Scientist: The site on this target, a DUF4387 domain-containing protein from Pseudomonadota, mixes greasy side chains with charged ones. How does a binder cover the first kind without leaving the second cut off from both water and a partner? We begin with a 74-residue minibinder.

Target: MTTVPLSSLATVIRSKNAGPFLLTFDVMFEDAAHFDTVWESGRFTKPAMAELFGVEENAITSIFAVPRGQAIKVTMRRQLPQGKLGESDMYGCQQHAPLLDLAIPLRVA

Starting binder: SDEYADLPGDDQALLQEMRRLYMEREGDAGLDSFLFIVYMFLKRNPGLSDAEKLKELKEIMEEVIEQARAAAAQ

The predicted pose of the binder on its target:
Amino acid sequence: MTTVPLSSLATVIRSKNAGPFLLTFDVMFEDAAHFDTVWESGRFTKPAMAELFGVEENAITSIFAVPRGQAIKVTMRRQLPQGKLGESDMYGCQQHAPLLDLAIPLRVA
Amino acid sequence: SDEYADLPGDDQALLQEMRRLYMEREGDAGLDSFLFIVYMFLKRNPGLSDAEKLKELKEIMEEVIEQARAAAAQ
């Protein structure tokens, strides 16, 4: 089975704070076939995202796709609330790093 | 701001209209992600007419709202 990193299929992977306690991740695709491959891969479920980020499953509060917009949105409870001691990413813009190398299985071309 | 300044003027106007329509429905909730989806759609589809773009963007908006509400109900 051949896999590729998510970053090779997605056009944009970004994270942002959604208030002081939540992070959102946006994954967007220029190529509709890449969107389909990633969304159908089984890698964007609450258990899989929890494992990827090393958090409890209930910390992943929502996952959904917007097929017409070729986008996937994940919302996660922040493990260190914005502004607390020890937080290195005040705006949440760098928390998407685990997504960059997420292994996506390819279907036979 | 200049966040979406690389769009042609007609596309910037469409983005601002979609901002207005979305805010009427959802306020600021999820607005940033929605506008980024609008931006990416416009970048992918420079050949569509303004009428075609608006039609598709309204369908995308309804899908975003529907999917967000469905996910919140889970």

Colleague: All the structures and outcomes here are computed predictions, not measurements. The binder's second helix lies across target strands bearing Val12, Arg14, Asp26 and Met28, while its third helix follows the target from Phe64 to Gly69. Each step alters the incumbent, the best design so far, and is judged against it.

Scientist: What happens with binder Asp28 to Asn and Glu59 to Ala?

Colleague: The pair scores above the start and becomes the incumbent. Position 28, in a loop, has no lasting contact with the target in either form. On the third helix, Ala59 still touches target Arg68, and the salt bridge to that arginine passes from Glu59 to binder Glu56. That may make Glu59 dispensable, but the contacts do not explain the gain.

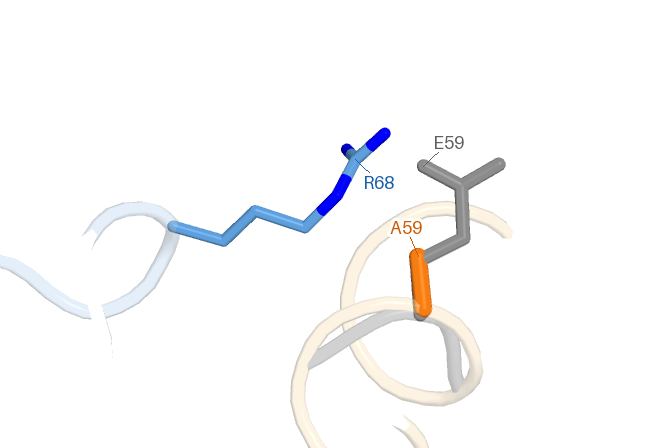
Glu59 to Ala beside target Arg68, with the old side chain gray, the new one orange and the target's residue blue. Only one of the repeated predictions is pictured each time, with dashes for its possible hydrogen bonds; only those that persist from model to model count as bonds in the text.

Scientist: And Ser33 to Gln, on the second helix?

Colleague: It underperforms badly in silico. Serine hydrogen-bonds to target Asp26 and rests against Lys73. Glutamine does both and also presses on Asp26, while binder Ala71 loses target Phe64. The longer side chain may crowd this polar spot and shift the neighboring helix.

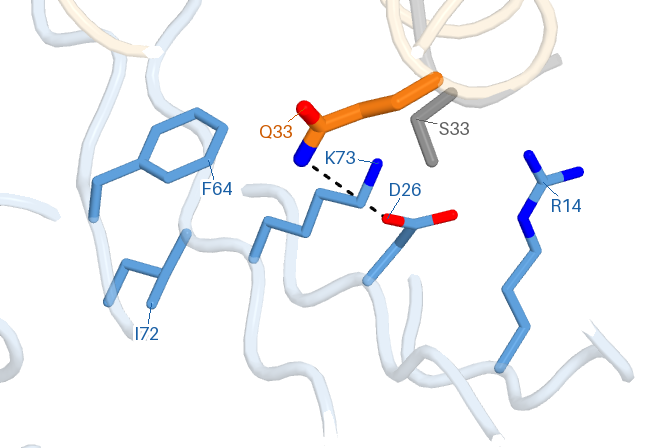
Ser33 to Gln, with target Asp26, Phe64 and Lys73.

Scientist: What about Met40 to Trp with Gln67 to Thr?

Colleague: That step is computed to be strongly unfavorable. On the second helix, Met40 covers target Val12 and Met28. Tryptophan adds Thr11, Phe29 and Glu30, with a hydrogen bond to the Phe29 backbone. Position 67, on the third helix, stays against target Phe64. However, binder Asp32 loses its salt bridge to target Lys16, so the added local contact may come at a cost elsewhere. Neither swap can be blamed alone.

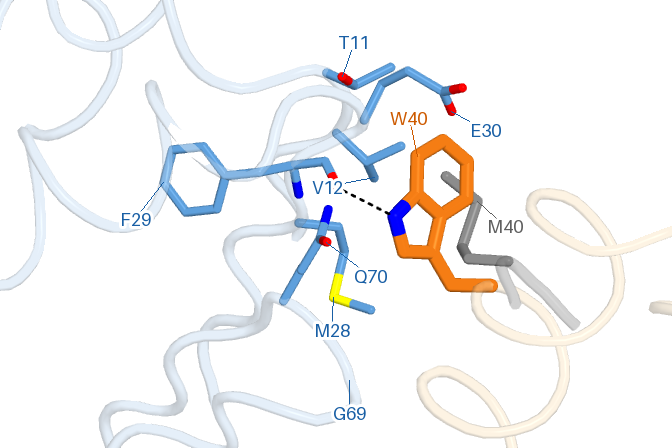
Met40 to Trp among target Thr11, Val12, Met28, Phe29 and Glu30.

Scientist: How does Ile37 to Trp fare?

Colleague: It scores below the incumbent. This second-helix isoleucine meets a nonpolar patch of target Met28, Val66 and Ala71. Tryptophan keeps those, reaches Lys73 and hydrogen-bonds to Asp26. Shielding those charges from water may cost more than the bond repays.

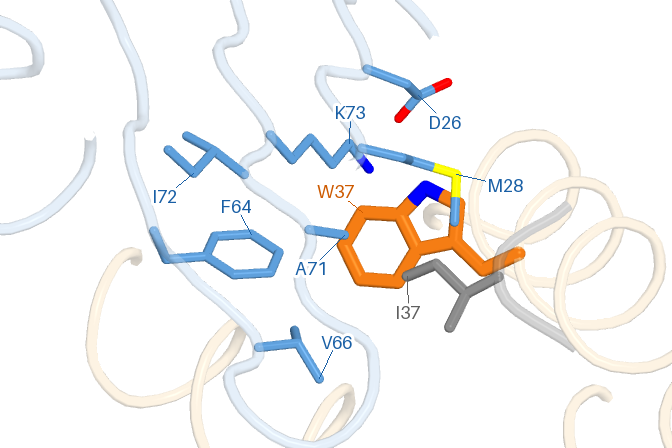
Ile37 to Trp, with target Asp26, Met28, Val66, Ala71 and Lys73.

Scientist: And Ala68 to Val, on the third helix?

Colleague: That scores far below the incumbent. Alanine sits against target Phe64, whereas valine only grazes it, and binder Ala71 loses the ring too. A larger residue making less contact suggests that the branched side chain props the helix away.

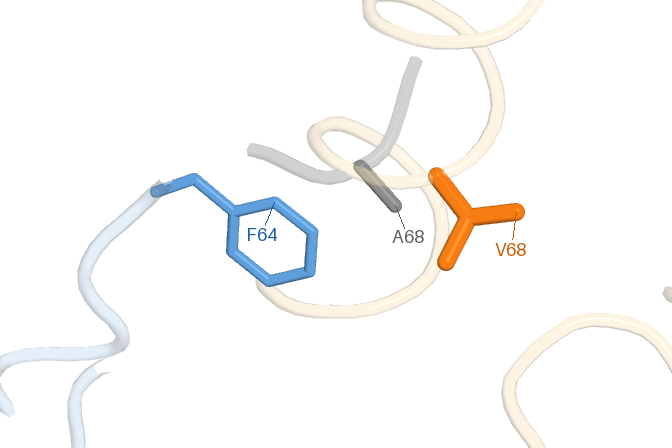
Ala68 to Val beside target Phe64.

Scientist: What does Ile37 to Phe do?

Colleague: It underperforms in silico. Phenylalanine keeps target Met28 and Ala71 but trades Val66 for Asp26. Both aromatic replacements run into that aspartate, which suggests the patch suits a compact aliphatic side chain.

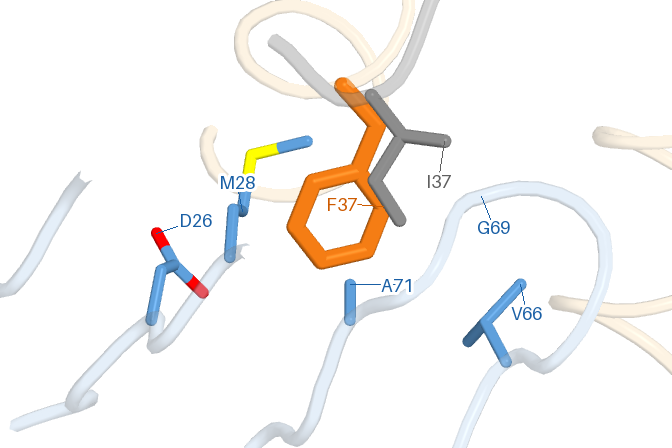
Ile37 to Phe, with target Asp26, Met28, Val66 and Ala71.

Scientist: How about Phe36 to Met with Ala68 to Ser?

Colleague: The pair is computed to be favorable, and both swaps carry forward. On the second helix, Met36 keeps the phenylalanine's contacts with target Arg14 and Met28, though not Val12 in this model. Ser68 stays on target Phe64, and binder Glu3 gains a salt bridge to Arg14. Flexible methionine may accommodate the arginine better than a rigid ring, but this step cannot separate the swaps.

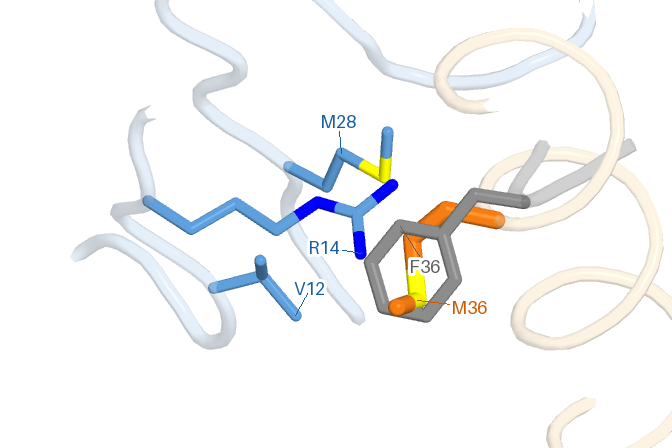
Phe36 to Met near target Val12, Arg14 and Met28.

Scientist: And Gln67 to Lys?

Colleague: It scores about level with the incumbent, so Gln67 stays. Either side chain lies against target Phe64, and the added charge finds no salt-bridge partner.

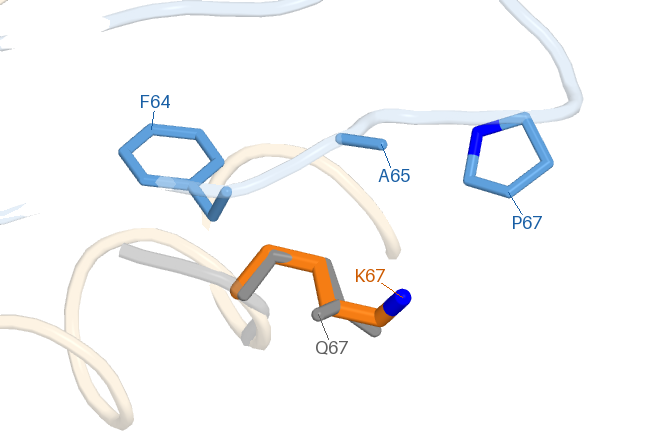
Gln67 to Lys, with target Phe64, Ala65 and Pro67.

Scientist: What about Glu63 to Phe with Ser68 to Leu?

Colleague: Together they are computed to be unfavorable. Glu63, on the third helix, runs along target Val66, Pro67 and Arg68 and hydrogen-bonds to the Arg68 backbone. Phenylalanine cannot make that bond and loses the arginine altogether. Leu68 keeps target Phe64 and reaches Lys73, to which binder Ser33 now hydrogen-bonds, but binder Ala59 and Ala71 lose their contacts. The losses apparently outweigh the gains.

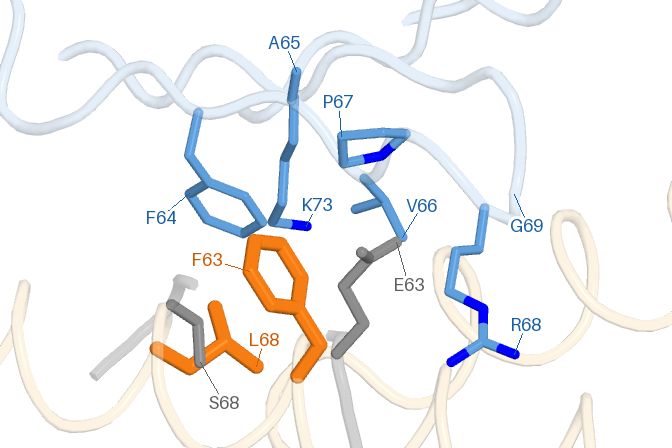
Glu63 to Phe and Ser68 to Leu, with target Phe64, Val66, Pro67, Arg68 and Lys73.

Scientist: What comes of Ser33 to Thr with Glu63 to Lys?

Colleague: They underperform by a wide margin in silico. Threonine preserves the hydrogen bond to target Asp26 but, like glutamine, presses against that residue. Lys63 retains only target Val66, and binder Ser68 and Ala71 both leave target Phe64. Crowding at 33 and a positive charge near target Arg68 are both plausible causes.

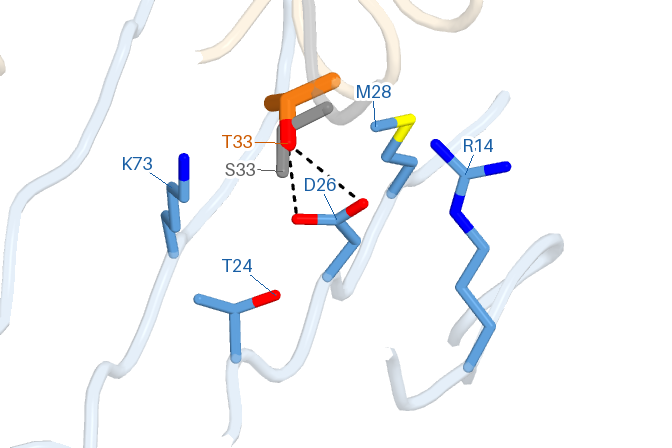
Ser33 to Thr near target Asp26 and Lys73.

Scientist: And Arg44 to Ala with Glu63 to Asp?

Colleague: That design scores far below the incumbent. Arg44, on the second helix, hydrogen-bonds to the backbone of target Phe29 and touches Glu30 and Gln70; alanine gives all that up. Asp63 forms a salt bridge with target Arg68 but, perhaps because it is shorter, loses the backbone bond, Val66 and Pro67. Binder Glu56 loses its own bridge, and Ser68 leaves target Phe64. Keeping the charge at 63 does not keep the interactions.

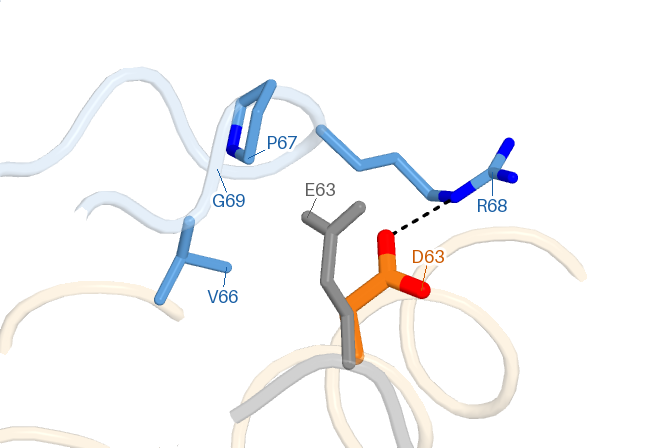
Glu63 to Asp, with target Val66, Pro67, Arg68 and Gly69.

Scientist: How do Glu63 to Tyr and Gln67 to Tyr fare?

Colleague: The combination is computed to be strongly unfavorable. Tyr63 keeps target Val66 and Pro67 but loses Arg68 and its backbone bond. Tyr67 still meets target Phe64, while binder Ala59, Ser68 and Ala71 lose their contacts. Every replacement of Glu63 so far forfeits that bond, which suggests it matters, although each comes with another swap.

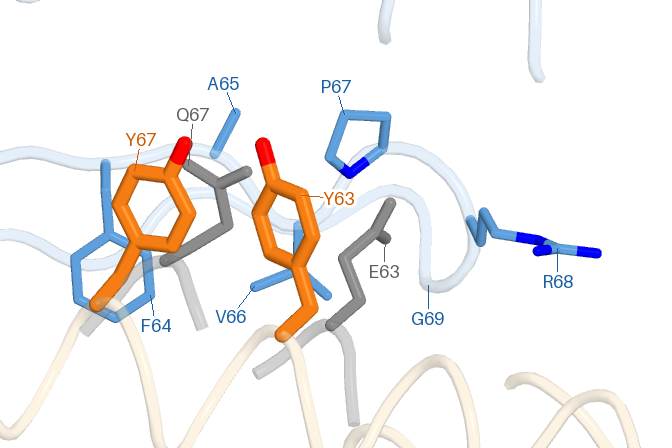
Glu63 to Tyr and Gln67 to Tyr along target Phe64 through Gly69.

Scientist: What about Met40 to Ile with Ala59 to Glu?

Colleague: The pair scores below the incumbent. Methionine here spans target Thr11, Val12 and Met28, whereas isoleucine reaches only Val12. Glu59 regains its salt bridge to target Arg68. The shorter reach at 40 is a plausible cause, though it is not isolated.

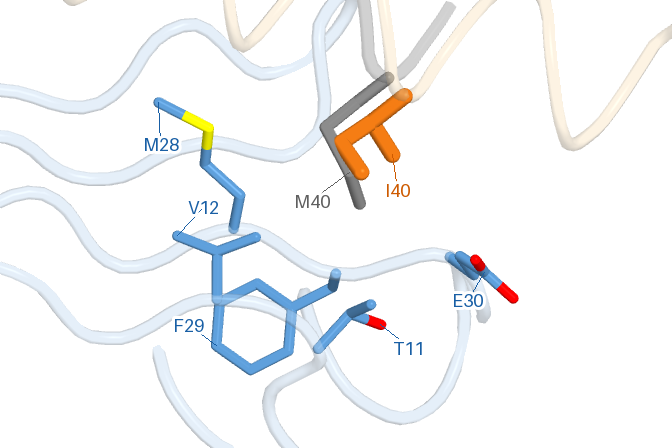
Met40 to Ile, with target Thr11, Val12 and Met28.

Scientist: And Val64 to Tyr, on the third helix?

Colleague: It outperforms the incumbent in silico and is kept. Valine touches only target Val66. Tyrosine holds that contact, adds target Phe64 and hydrogen-bonds to Lys73. It seems suited to this boundary, offering a ring to the nonpolar surface and a hydroxyl to the charge beside it.

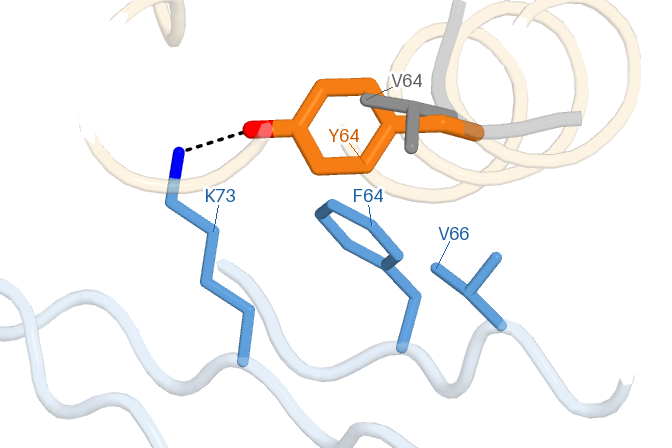
Val64 to Tyr among target Phe64, Val66 and Lys73.

Scientist: What happens with Arg44 to Gln and Glu56 to Trp?

Colleague: The step is computed to be roughly neutral, and neither swap is kept. Gln44 touches target Glu30 but loses Gln70 and the Phe29 backbone bond. On the third helix, Trp56 finds no lasting contact and Ala59 leaves target Arg68. Binder Glu63 takes over the salt bridge to that arginine, which may offset the losses.

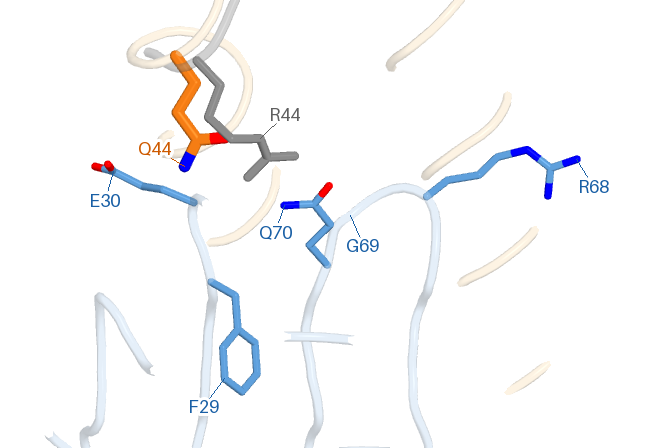
Arg44 to Gln near target Phe29, Glu30 and Gln70.

Scientist: And Ala59 to Glu with Gln67 to Ala?

Colleague: They score about even with the incumbent, which stands. Glu59 bridges to target Arg68 as binder Glu56 lets go, so one acid replaces another. Ala67 still touches target Phe64, suggesting that the glutamine's amide contributes little.

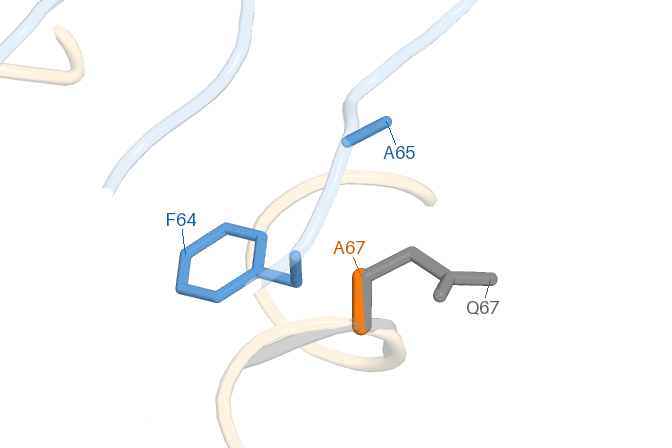
Gln67 to Ala beside target Phe64 and Ala65.

Scientist: What does Ser68 to Ala do alone?

Colleague: It makes no clear difference in silico, so Ser68 remains. Both small residues rest on target Phe64. This points to Met36 as the likelier source of the earlier paired gain, though the binder has since acquired Tyr64.

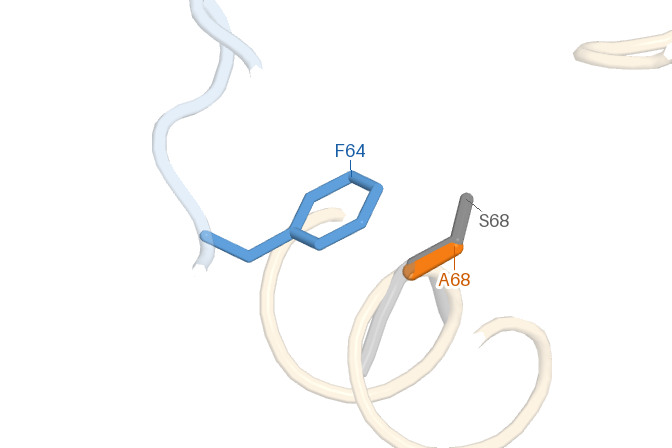
Ser68 to Ala beside target Phe64.

Scientist: How about Glu56 to Trp with Ile60 to Glu?

Colleague: That pair underperforms heavily in silico. Ile60, on the third helix, lies against target Arg68 and Gly69. Glutamate forms a salt bridge with the former and a hydrogen bond to the latter's backbone, while Trp56 touches Arg68 without a bridge. Binder Ile37, Arg44 and Ala59 lose target Val66, Gln70 and Arg68, respectively. Since Trp56 is tolerated alongside Gln44, suspicion falls on placing a charge where isoleucine provides nonpolar packing.

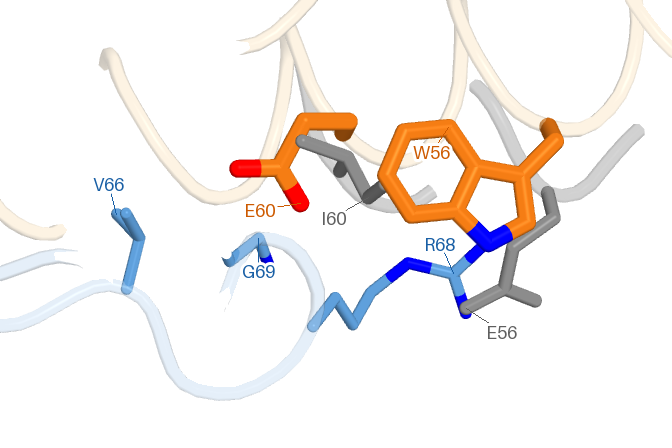
Ile60 to Glu and Glu56 to Trp, with target Val66, Arg68 and Gly69.

Scientist: Which design comes out best overall?

Colleague: The one carrying Asp28 to Asn, Phe36 to Met, Glu59 to Ala, Val64 to Tyr and Ala68 to Ser. It scores far above the start, and its interface is predicted with confidence.

Final binder: SDEYADLPGDDQALLQEMRRLYMEREGNAGLDSFLMIVYMFLKRNPGLSDAEKLKELKAIMEEYIEQSRAAAAQ

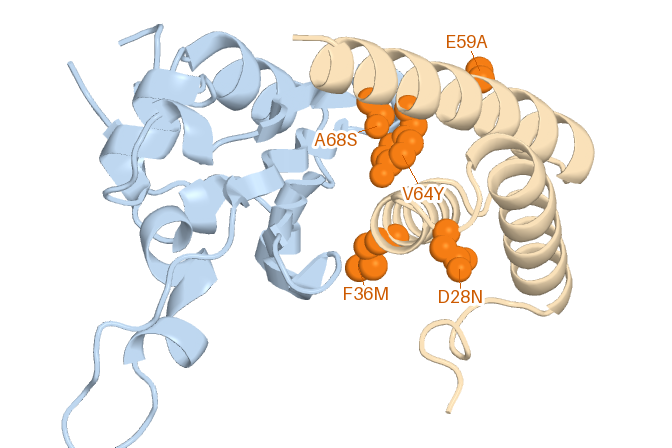
The final complex, with the target pale blue, the binder pale orange and side chains that differ from the start as orange spheres.

Scientist: So what does this target want from a binder?

Colleague: On the binder's second helix, the predictions favor nonpolar side chains without rings: Met36, Ile37 and Met40, covering the target's Val12, Met28 and Val66. Beside them, small Ser33 hydrogen-bonds to target Asp26, and Asp32 makes a backbone hydrogen bond to target Arg14.

On the third helix, they favor nonpolar Ile60, Glu63 reaching the backbone of target Arg68, and Tyr64 linking target Phe64, Val66 and Lys73. Binder position 68 does best with alanine or serine. Position 67 is more forgiving, and the acid that pairs with target Arg68 can apparently sit at 56, 59 or 63.

The predictions argue against extra bulk at binder positions 33 and 68 and against aromatics at 37. Less certainly, because the swaps are paired, they also argue against replacing Met40 or Glu63 or putting a charge at 60. A new hydrogen bond or salt bridge is not enough to make a design score higher if the surrounding packing is disturbed.